Designing a minibinder against a gammaproteobacterial glycosyltransferase

This site on a glycosyltransferase from Gammaproteobacteria poses a mixed chemical problem. Much of it is loop, with backbone groups and small side chains, and acidic, basic and hydrophobic residues lie close together. A binder, here a helical one of 73 residues, has to accommodate them all.

Target sequence: MSTALLVFSKAPVAGAVKTRLIPALGAQGAARLQQRMTRWMVKEAVASGVGEVTLCCAPDCTHPDFQQLQQMGVRLQQQHVGDIGQRMSLAIDQALQQYSSVILMGCDCPQLDRERLQQVDQALQQVEVVLLPAEDGGYVLIAMRGSLPQLFEGIDWSSERVMTQTEAVLNQHGVSWKALPTVTDIDRPEDLINVPKAWLDE

Starting binder: METPEEALNRLIEAYAAYVEASEDGDEEAREEAERAFREQAEYIKANPELLRNADFNLEDLEKRVEMGAGDKI

The predicted pose of the binder on its target:
């Protein structure tokens, strides 16, 4: 079984990333944190040995930090246009043309290390969809063995109901699925307690 | 006359408001912030000296707004 690992990341441009953290870190500090979290996630994804890693870049792949990560043996791919559901659905379906399964993740969860990715891969051998829920009611990772575009339609992405709505779609389509233990992503200043101290250094 | 720093800070603030409103599902705030962002971007384009000494990429921010990537992921 071949697996694609899709890491979604936005280019670490000052003022354009981790904007809720800008009051605490400054625009440059938030961009540095984005850069460090992206590099760490790519490193963990590669080291997991689970599959082939693609960095899915927004707004495009031209940022020098993304091009430096290509030297770690990852492919670069521009994200599609659309809301997050459309972008995830299109990236997953594109990857399923070449791989038997897909694991898609963001870069905002420092708990999502290589061991967690190996657990996701193991769970994906037992069920068709694996989710890693976030405490805010969303998820930081979705893994799938087949296409189900409906899973990304009609979801209120701005709400705490994302996991609940996703589960309802899975159940309505009779898809086997599993949620792994809930994690915390880094979005607001209070989340910085969950970030390694070295990542906040100037 | 607005300084380069003040002009760029206003653009960054409008972009941040656009991201926050998009993530919160506040359509009215999102449209207002997007309008403010586009107006400030046009002002800066009309006064390109505001960017000459800034480590900043207006085209990057515009592309993020155009592609609909106003979420954190």
């Amino acid at each position: 079984m071949s697996t694609a690992l899709l890491v979604f990341s936005k280019a670490p441009v000052a003022g354009a990333v981790k904007t809720r953290l800008i009051p605490a870190l400054g625009a440059q500090g938030a961009a540095r944190l984005q850069q460090r979290m992206t590099r760490w996630m790519v490193k963990e994804a590669v080291a997991s040995g689970v599959g082939e890693v693609t960095l899915c870049c927004a707004p495009d792949c031209t940022h020098p930090d993304f091009q430096q990560l290509q030297q770690m043996g990852v492919r670069l791919q521009q994200q599609h246009v659309g809301d997050i559901g459309q972008r995830m659905s299109l990236a997953i379906d594109q990857a399923l043309q070449q791989y038997s399964s897909v694991i898609l993740m963001g870069c905002d969860c420092p708990q999502l290390d290589r061991e967690r990715l190996q657990q996701v891969d193991q769970a994906l051998q037992q069920v068709e969809v694996v989710l890693l829920p976030a405490e805010d009611g969303g998820y930081v990772l979705i893994a799938m063995r087949g296409s189900l575009p409906q899973l990304f339609e009609g979801i209120d992405w701005s709400s705490e109901r994302v996991m609940t709505q996703t589960e309802a779609v899975l159940n309505q389509h009779g898809v086997s699925w599993k949620a792994l233990p809930t994690v915390t992503d880094i979005d607001r200043p209070e989340d910085l307690i969950n970030v390694p101290k070295a990542w906040l250094d100037e | 006359m607005e300084t380069p720093e003040e002009a760029l800070n206003r653009l960054i603030e409008a972009y941040a408001a656009y991201v926050e409103a998009s993530e919160d599902g506040d359509e009215e705030a999102r449209e207002e912030a997007e309008r403010a962002f586009r107006e400030q971007a046009e002002y800066i384009k009309a006064n390109p000296e505001l960017l000459r000494n800034a480590d900043f990429n207006l085209e990057d921010l515009e592309k993020r707004v155009e592609m609909g990537a106003g979420d954190k992921i």

Every structure and binding outcome described here is computed, not measured.

At the start, the binder's helix 1 lies along target G15, A16, T19 and R20, and helix 3 crosses target A58 and P59. The binder's tail pairs K72 with target aspartates and rests I73 on target I84. Each design is built on the best so far, the working design. Target residues are always labelled as such, and the rest are the binder's.

D60Y, in helix 3, is a predicted regression from the starting design. The aspartate lies against target P59, but the tyrosine design cannot be placed reliably on the target, so there are no new contacts to explain the loss.

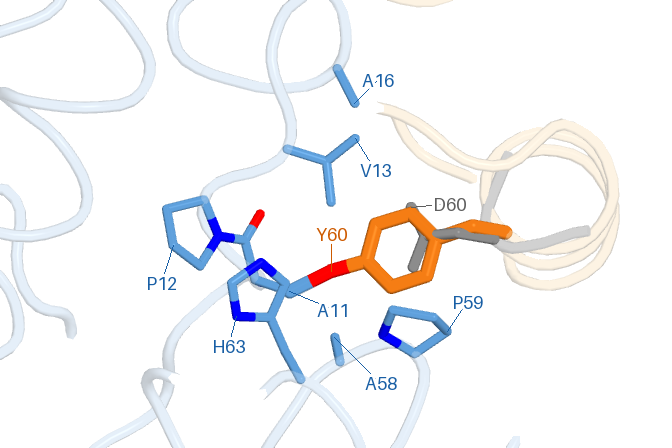
D60Y near target V13, P59 and H63, with the old side chain gray, the new one orange and target residues blue. In every panel, a dashed line is a polar contact in that particular model; the text counts only contacts that most of the models share.

The outcome of M67F with I73V is a predicted loss of binding. M67 ordinarily covers target A58 and P59 and makes a backbone hydrogen bond to target G82, while I73 touches target I84. The new complex is too uncertain to read, and neither change can be singled out.

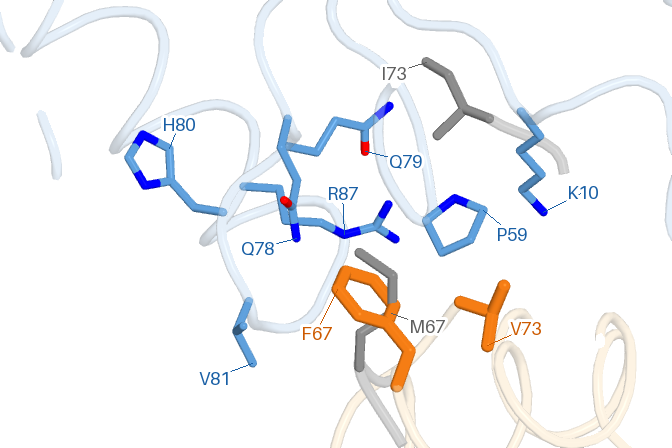
M67F and I73V, with target K10, P59, Q79 and R87.

With only I73V in place, the target is expected to be engaged worse than by the working design. Again no trustworthy pose emerges. Valine is one carbon smaller, so the tail may have little hydrophobic contact to spare at target I84.

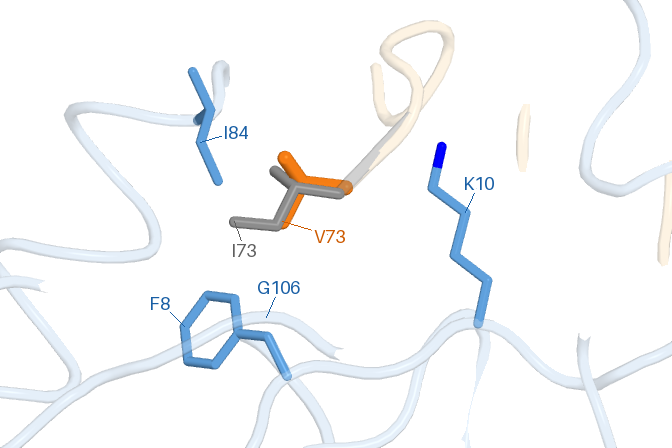
I73V beside target F8, I84 and G106.

With R64F and K72R introduced, predicted affinity holds steady. Phenylalanine gives up the hydrogen bond from R64 to the backbone of target A11 but adds packing against target K10, V13 and A58. R72 keeps the lysine's salt bridges to target D136, D185 and D187. The changes could be neutral or could cancel, and neither is kept.

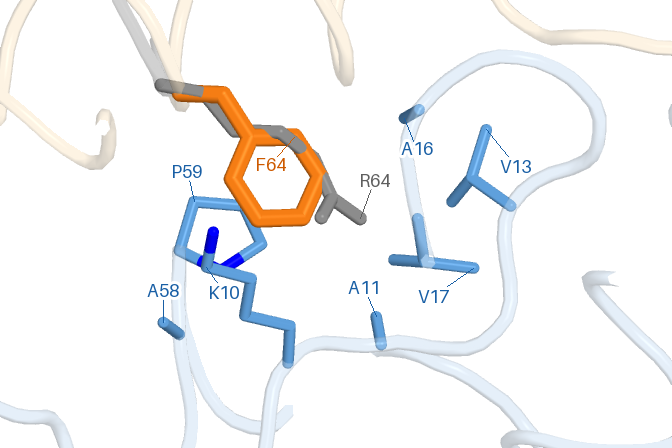
R64F among target K10, A11, V13 and P59.

K63M brings no real change from the working design in modelled binding. Methionine still leans on target P59 but cannot form the salt bridge to target D60, which suggests that this ion pair is dispensable. The starting design stays.

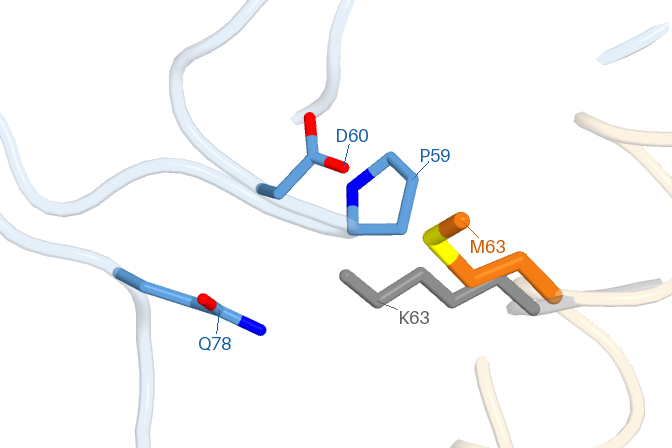
K63M next to target P59 and D60.

The outcome of E23R with I73W is a predicted gain in binding. Where isoleucine reached only target I84, the indole also meets target F8, L104, M105, G106 and V140, a largely hydrophobic pocket, and the W73 backbone hydrogen-bonds to target Q79. In helix 1, R23 turns a likely repulsion from target D187 into a salt bridge, while trading the bridge to target R20 for packing against a like charge. Filling the pocket is an attractive explanation, but the contributions are not separated. Both changes enter the working design.

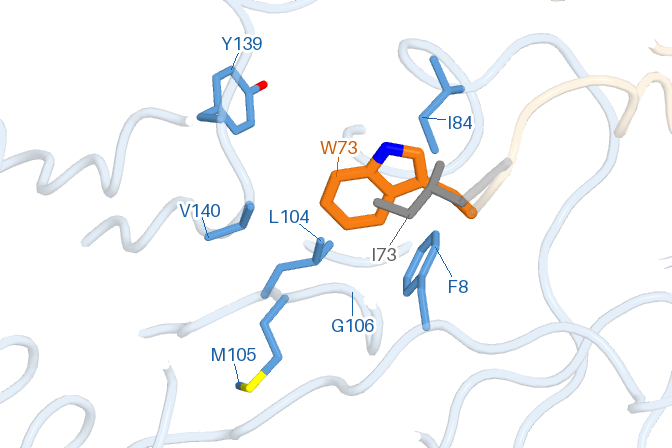
I73W among target F8, I84, L104, M105 and V140.

With K72R in place, the target is predicted to be engaged better. In this background the lysine pairs only with target D185. Arginine bridges target D108, D136, D185 and D187 and hydrogen-bonds to the backbone of target I186. Its broad guanidinium group probably helps by adding partners, which it did not do when tried alongside R64F. R72 is kept.

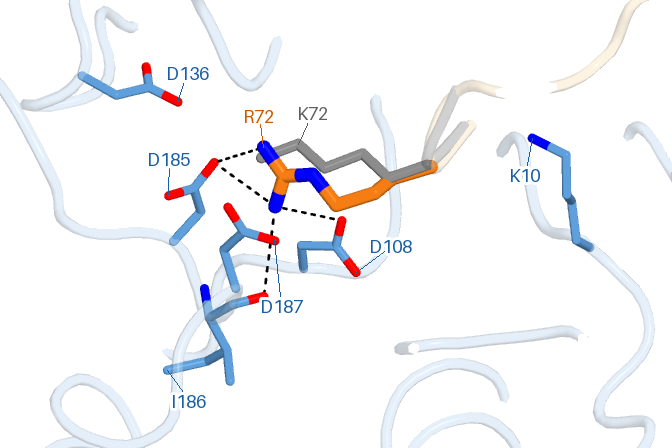
K72R with target D108, D136, D185 and D187.

With A69P introduced, computed affinity rises. Alanine only grazes target K10 and R87, whereas proline sits against target D83, and I12 regains contact with target G15. Proline also restricts the backbone and may steady the loop leading to R72 and W73. It is carried forward.

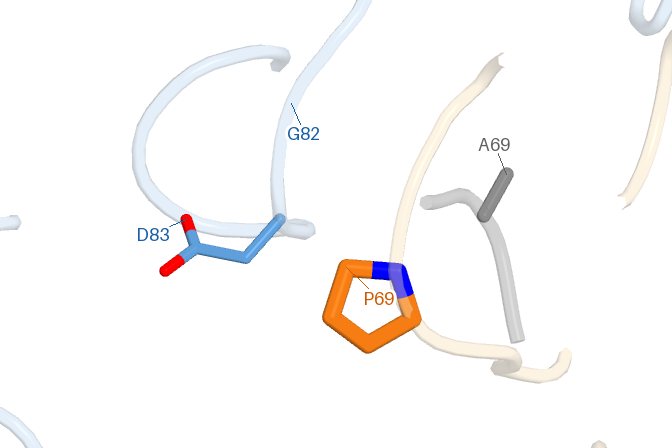
A69P near target G82 and D83, with the old binder laid onto the new pose.

R64L is a large predicted regression from the working design. Arginine bonds to the backbone of target A11 and lies across target V13, A16 and P59. Leucine touches only target G15 and A16, the binder shifts, and R23 loses its bridge to target D187. In this background, R64 appears to help hold the binder in register.

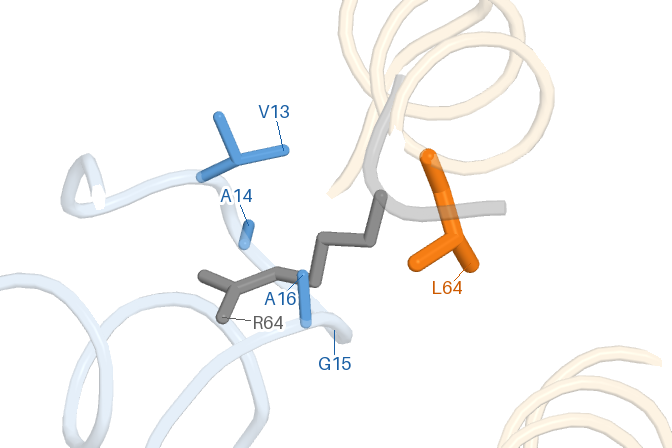
R64L near target V13, G15 and A16, with the old binder laid onto the new pose.

The outcome of D60Y, now on the updated working design, is a predicted loss of binding. Tyrosine reaches beyond target P59 to target A11, V13 and H63, and hydrogen-bonds to target T62 and the target H63 backbone. However, R64, one helical turn away, loses its hold on target A11, A16 and P59. The two long side chains seem to compete for one patch.

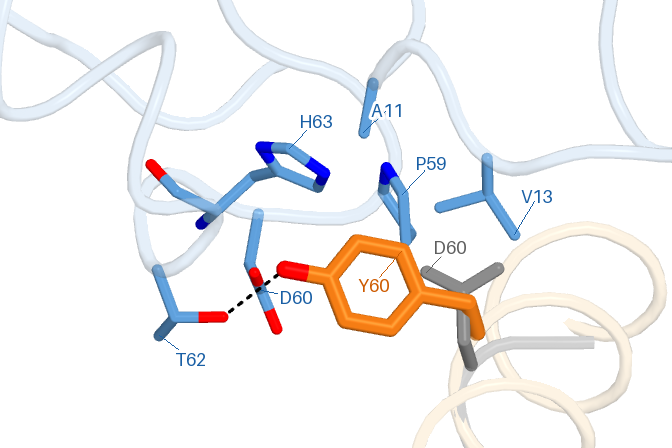
D60Y with target A11, V13, T62 and H63.

With R64F in place, the model engages the target less well than the working design does. The ring adds contact with target K10 and A58, but the hydrogen bond to target A11 goes, as does the salt bridge from D71 to target K10. The extra packing apparently does not repay those losses here.

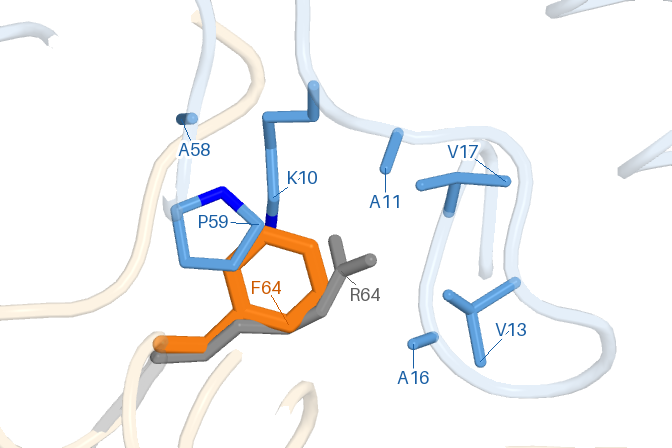
R64F beside target K10, A11, A58 and P59.

With D60Y and R64L introduced together, predicted affinity rises. Y60 makes the same contacts as it did alone, while L64 now settles on target K10, A58 and P59. N57 gains a hydrogen bond to the backbone of target A14, and Y15 one to target K10, although the salt bridges from D24 to target R20 and from D71 to target K10 are lost. Each change alone did worse on this same working design, so the gain belongs to the pair. Plausibly tyrosine takes over the arginine's place at target A11 and V13, and the compact leucine leaves it room. Both are kept.

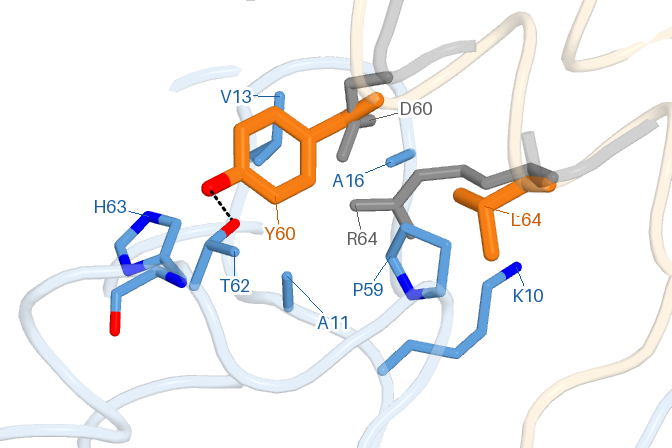
D60Y and R64L with target K10, V13, P59 and H63.

F56P amounts to no change from the working design in predicted binding. Phenylalanine touches target V13 and H63, and proline makes no lasting contact. Y60 covers those same residues, which may make the F56 ring redundant. The change is not adopted.

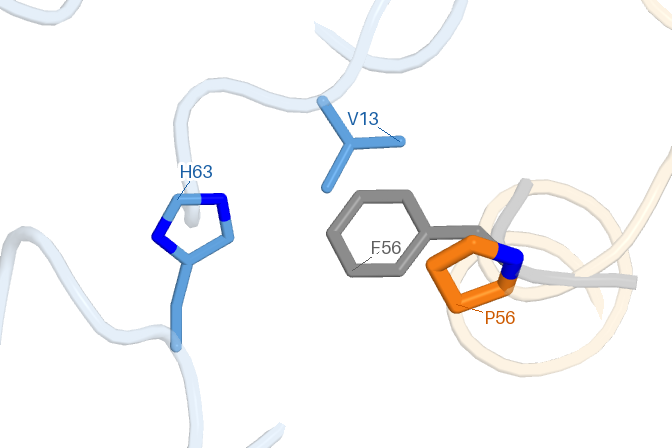
F56P near target V13 and H63.

The outcome of A16L, in the binder's helix 1, is a large predicted loss of binding. Both side chains rest on target T19, but with leucine the hydrogen bonds from Y15 to target K10 and from N57 to target A14 disappear. Extra bulk may lever the helix outward, though M67 and W73 gain packing, and the contacts do not account for the size of the loss.

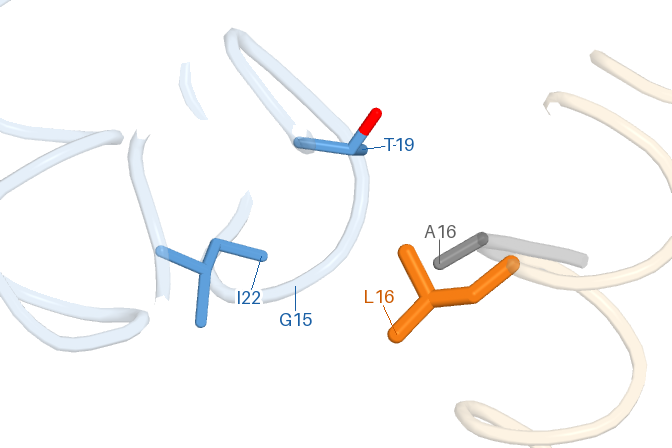
A16L beside target G15, T19 and I22.

With L64W in place, the target is predicted to be engaged worse. Tryptophan keeps the leucine's partners, adds target A11 and V13, and bonds to the backbone of target A58. Meanwhile F56 and N57 come off target V13, and the binder's A16 leaves target T19. The indole seems to win its contacts at the expense of others.

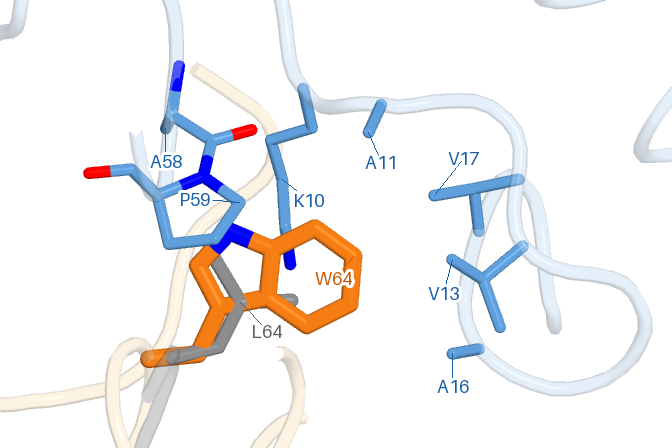
L64W among target K10, A11, V13 and A58.

With Y15F and M67Q introduced, computed affinity falls. F15 lacks the hydroxyl that bonded to target K10. Q67 gives up target A58 for target V81 and a hydrogen bond to the target P59 backbone, and N57 loses its contacts with target V13 and A14. Either change could be responsible.

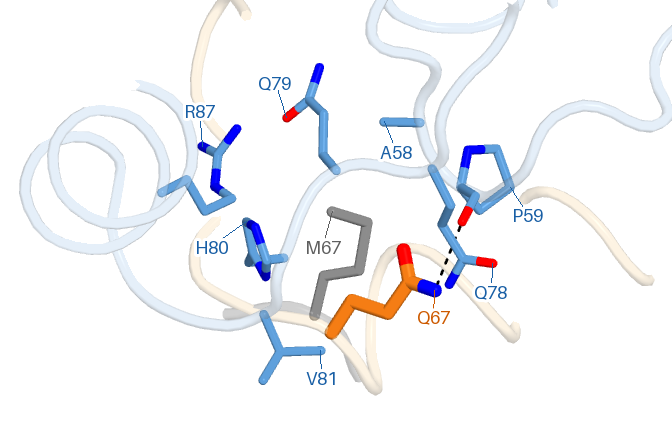
M67Q with target A58, P59 and V81.

The best design overall carries E23R, D60Y, R64L, A69P, K72R and I73W. It is predicted to bind far better than the start, and its interface is modelled with confidence.

Final binder: METPEEALNRLIEAYAAYVEASRDGDEEAREEAERAFREQAEYIKANPELLRNADFNLEYLEKLVEMGPGDRW

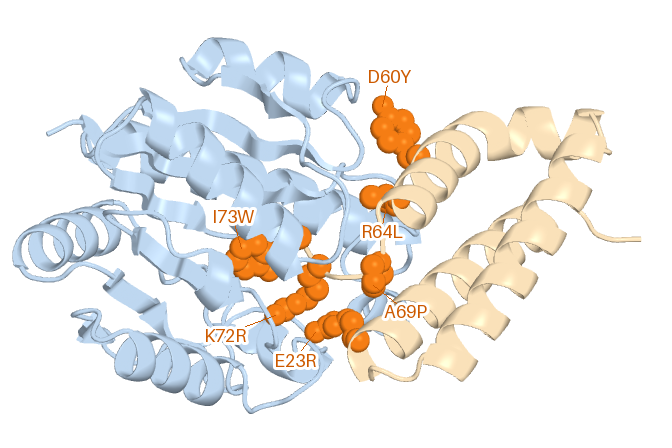
The final complex, with the target pale blue, the binder pale orange and side chains that differ from the start as orange spheres.

The predictions favor a tail with proline at 69 against target D83, arginine at 72 in the aspartate cluster, and tryptophan at 73 in the pocket around target F8 and I84. That tryptophan was only introduced together with arginine at 23, which pairs with target D187. On helix 3 they favor tyrosine at 60 and a compact leucine at 64 as a unit around target P59, while positions 56 and 63 look more tolerant.

They also favor keeping the binder's position 16 small against target T19, and retaining Y15 and M67, although those two were never changed alone. They argue against shrinking residue 73 to valine, putting an aromatic ring at 64, or making either half of the 60 and 64 pair without the other. Across this site, a side chain's new contacts have to be weighed against those it costs the rest of the binder.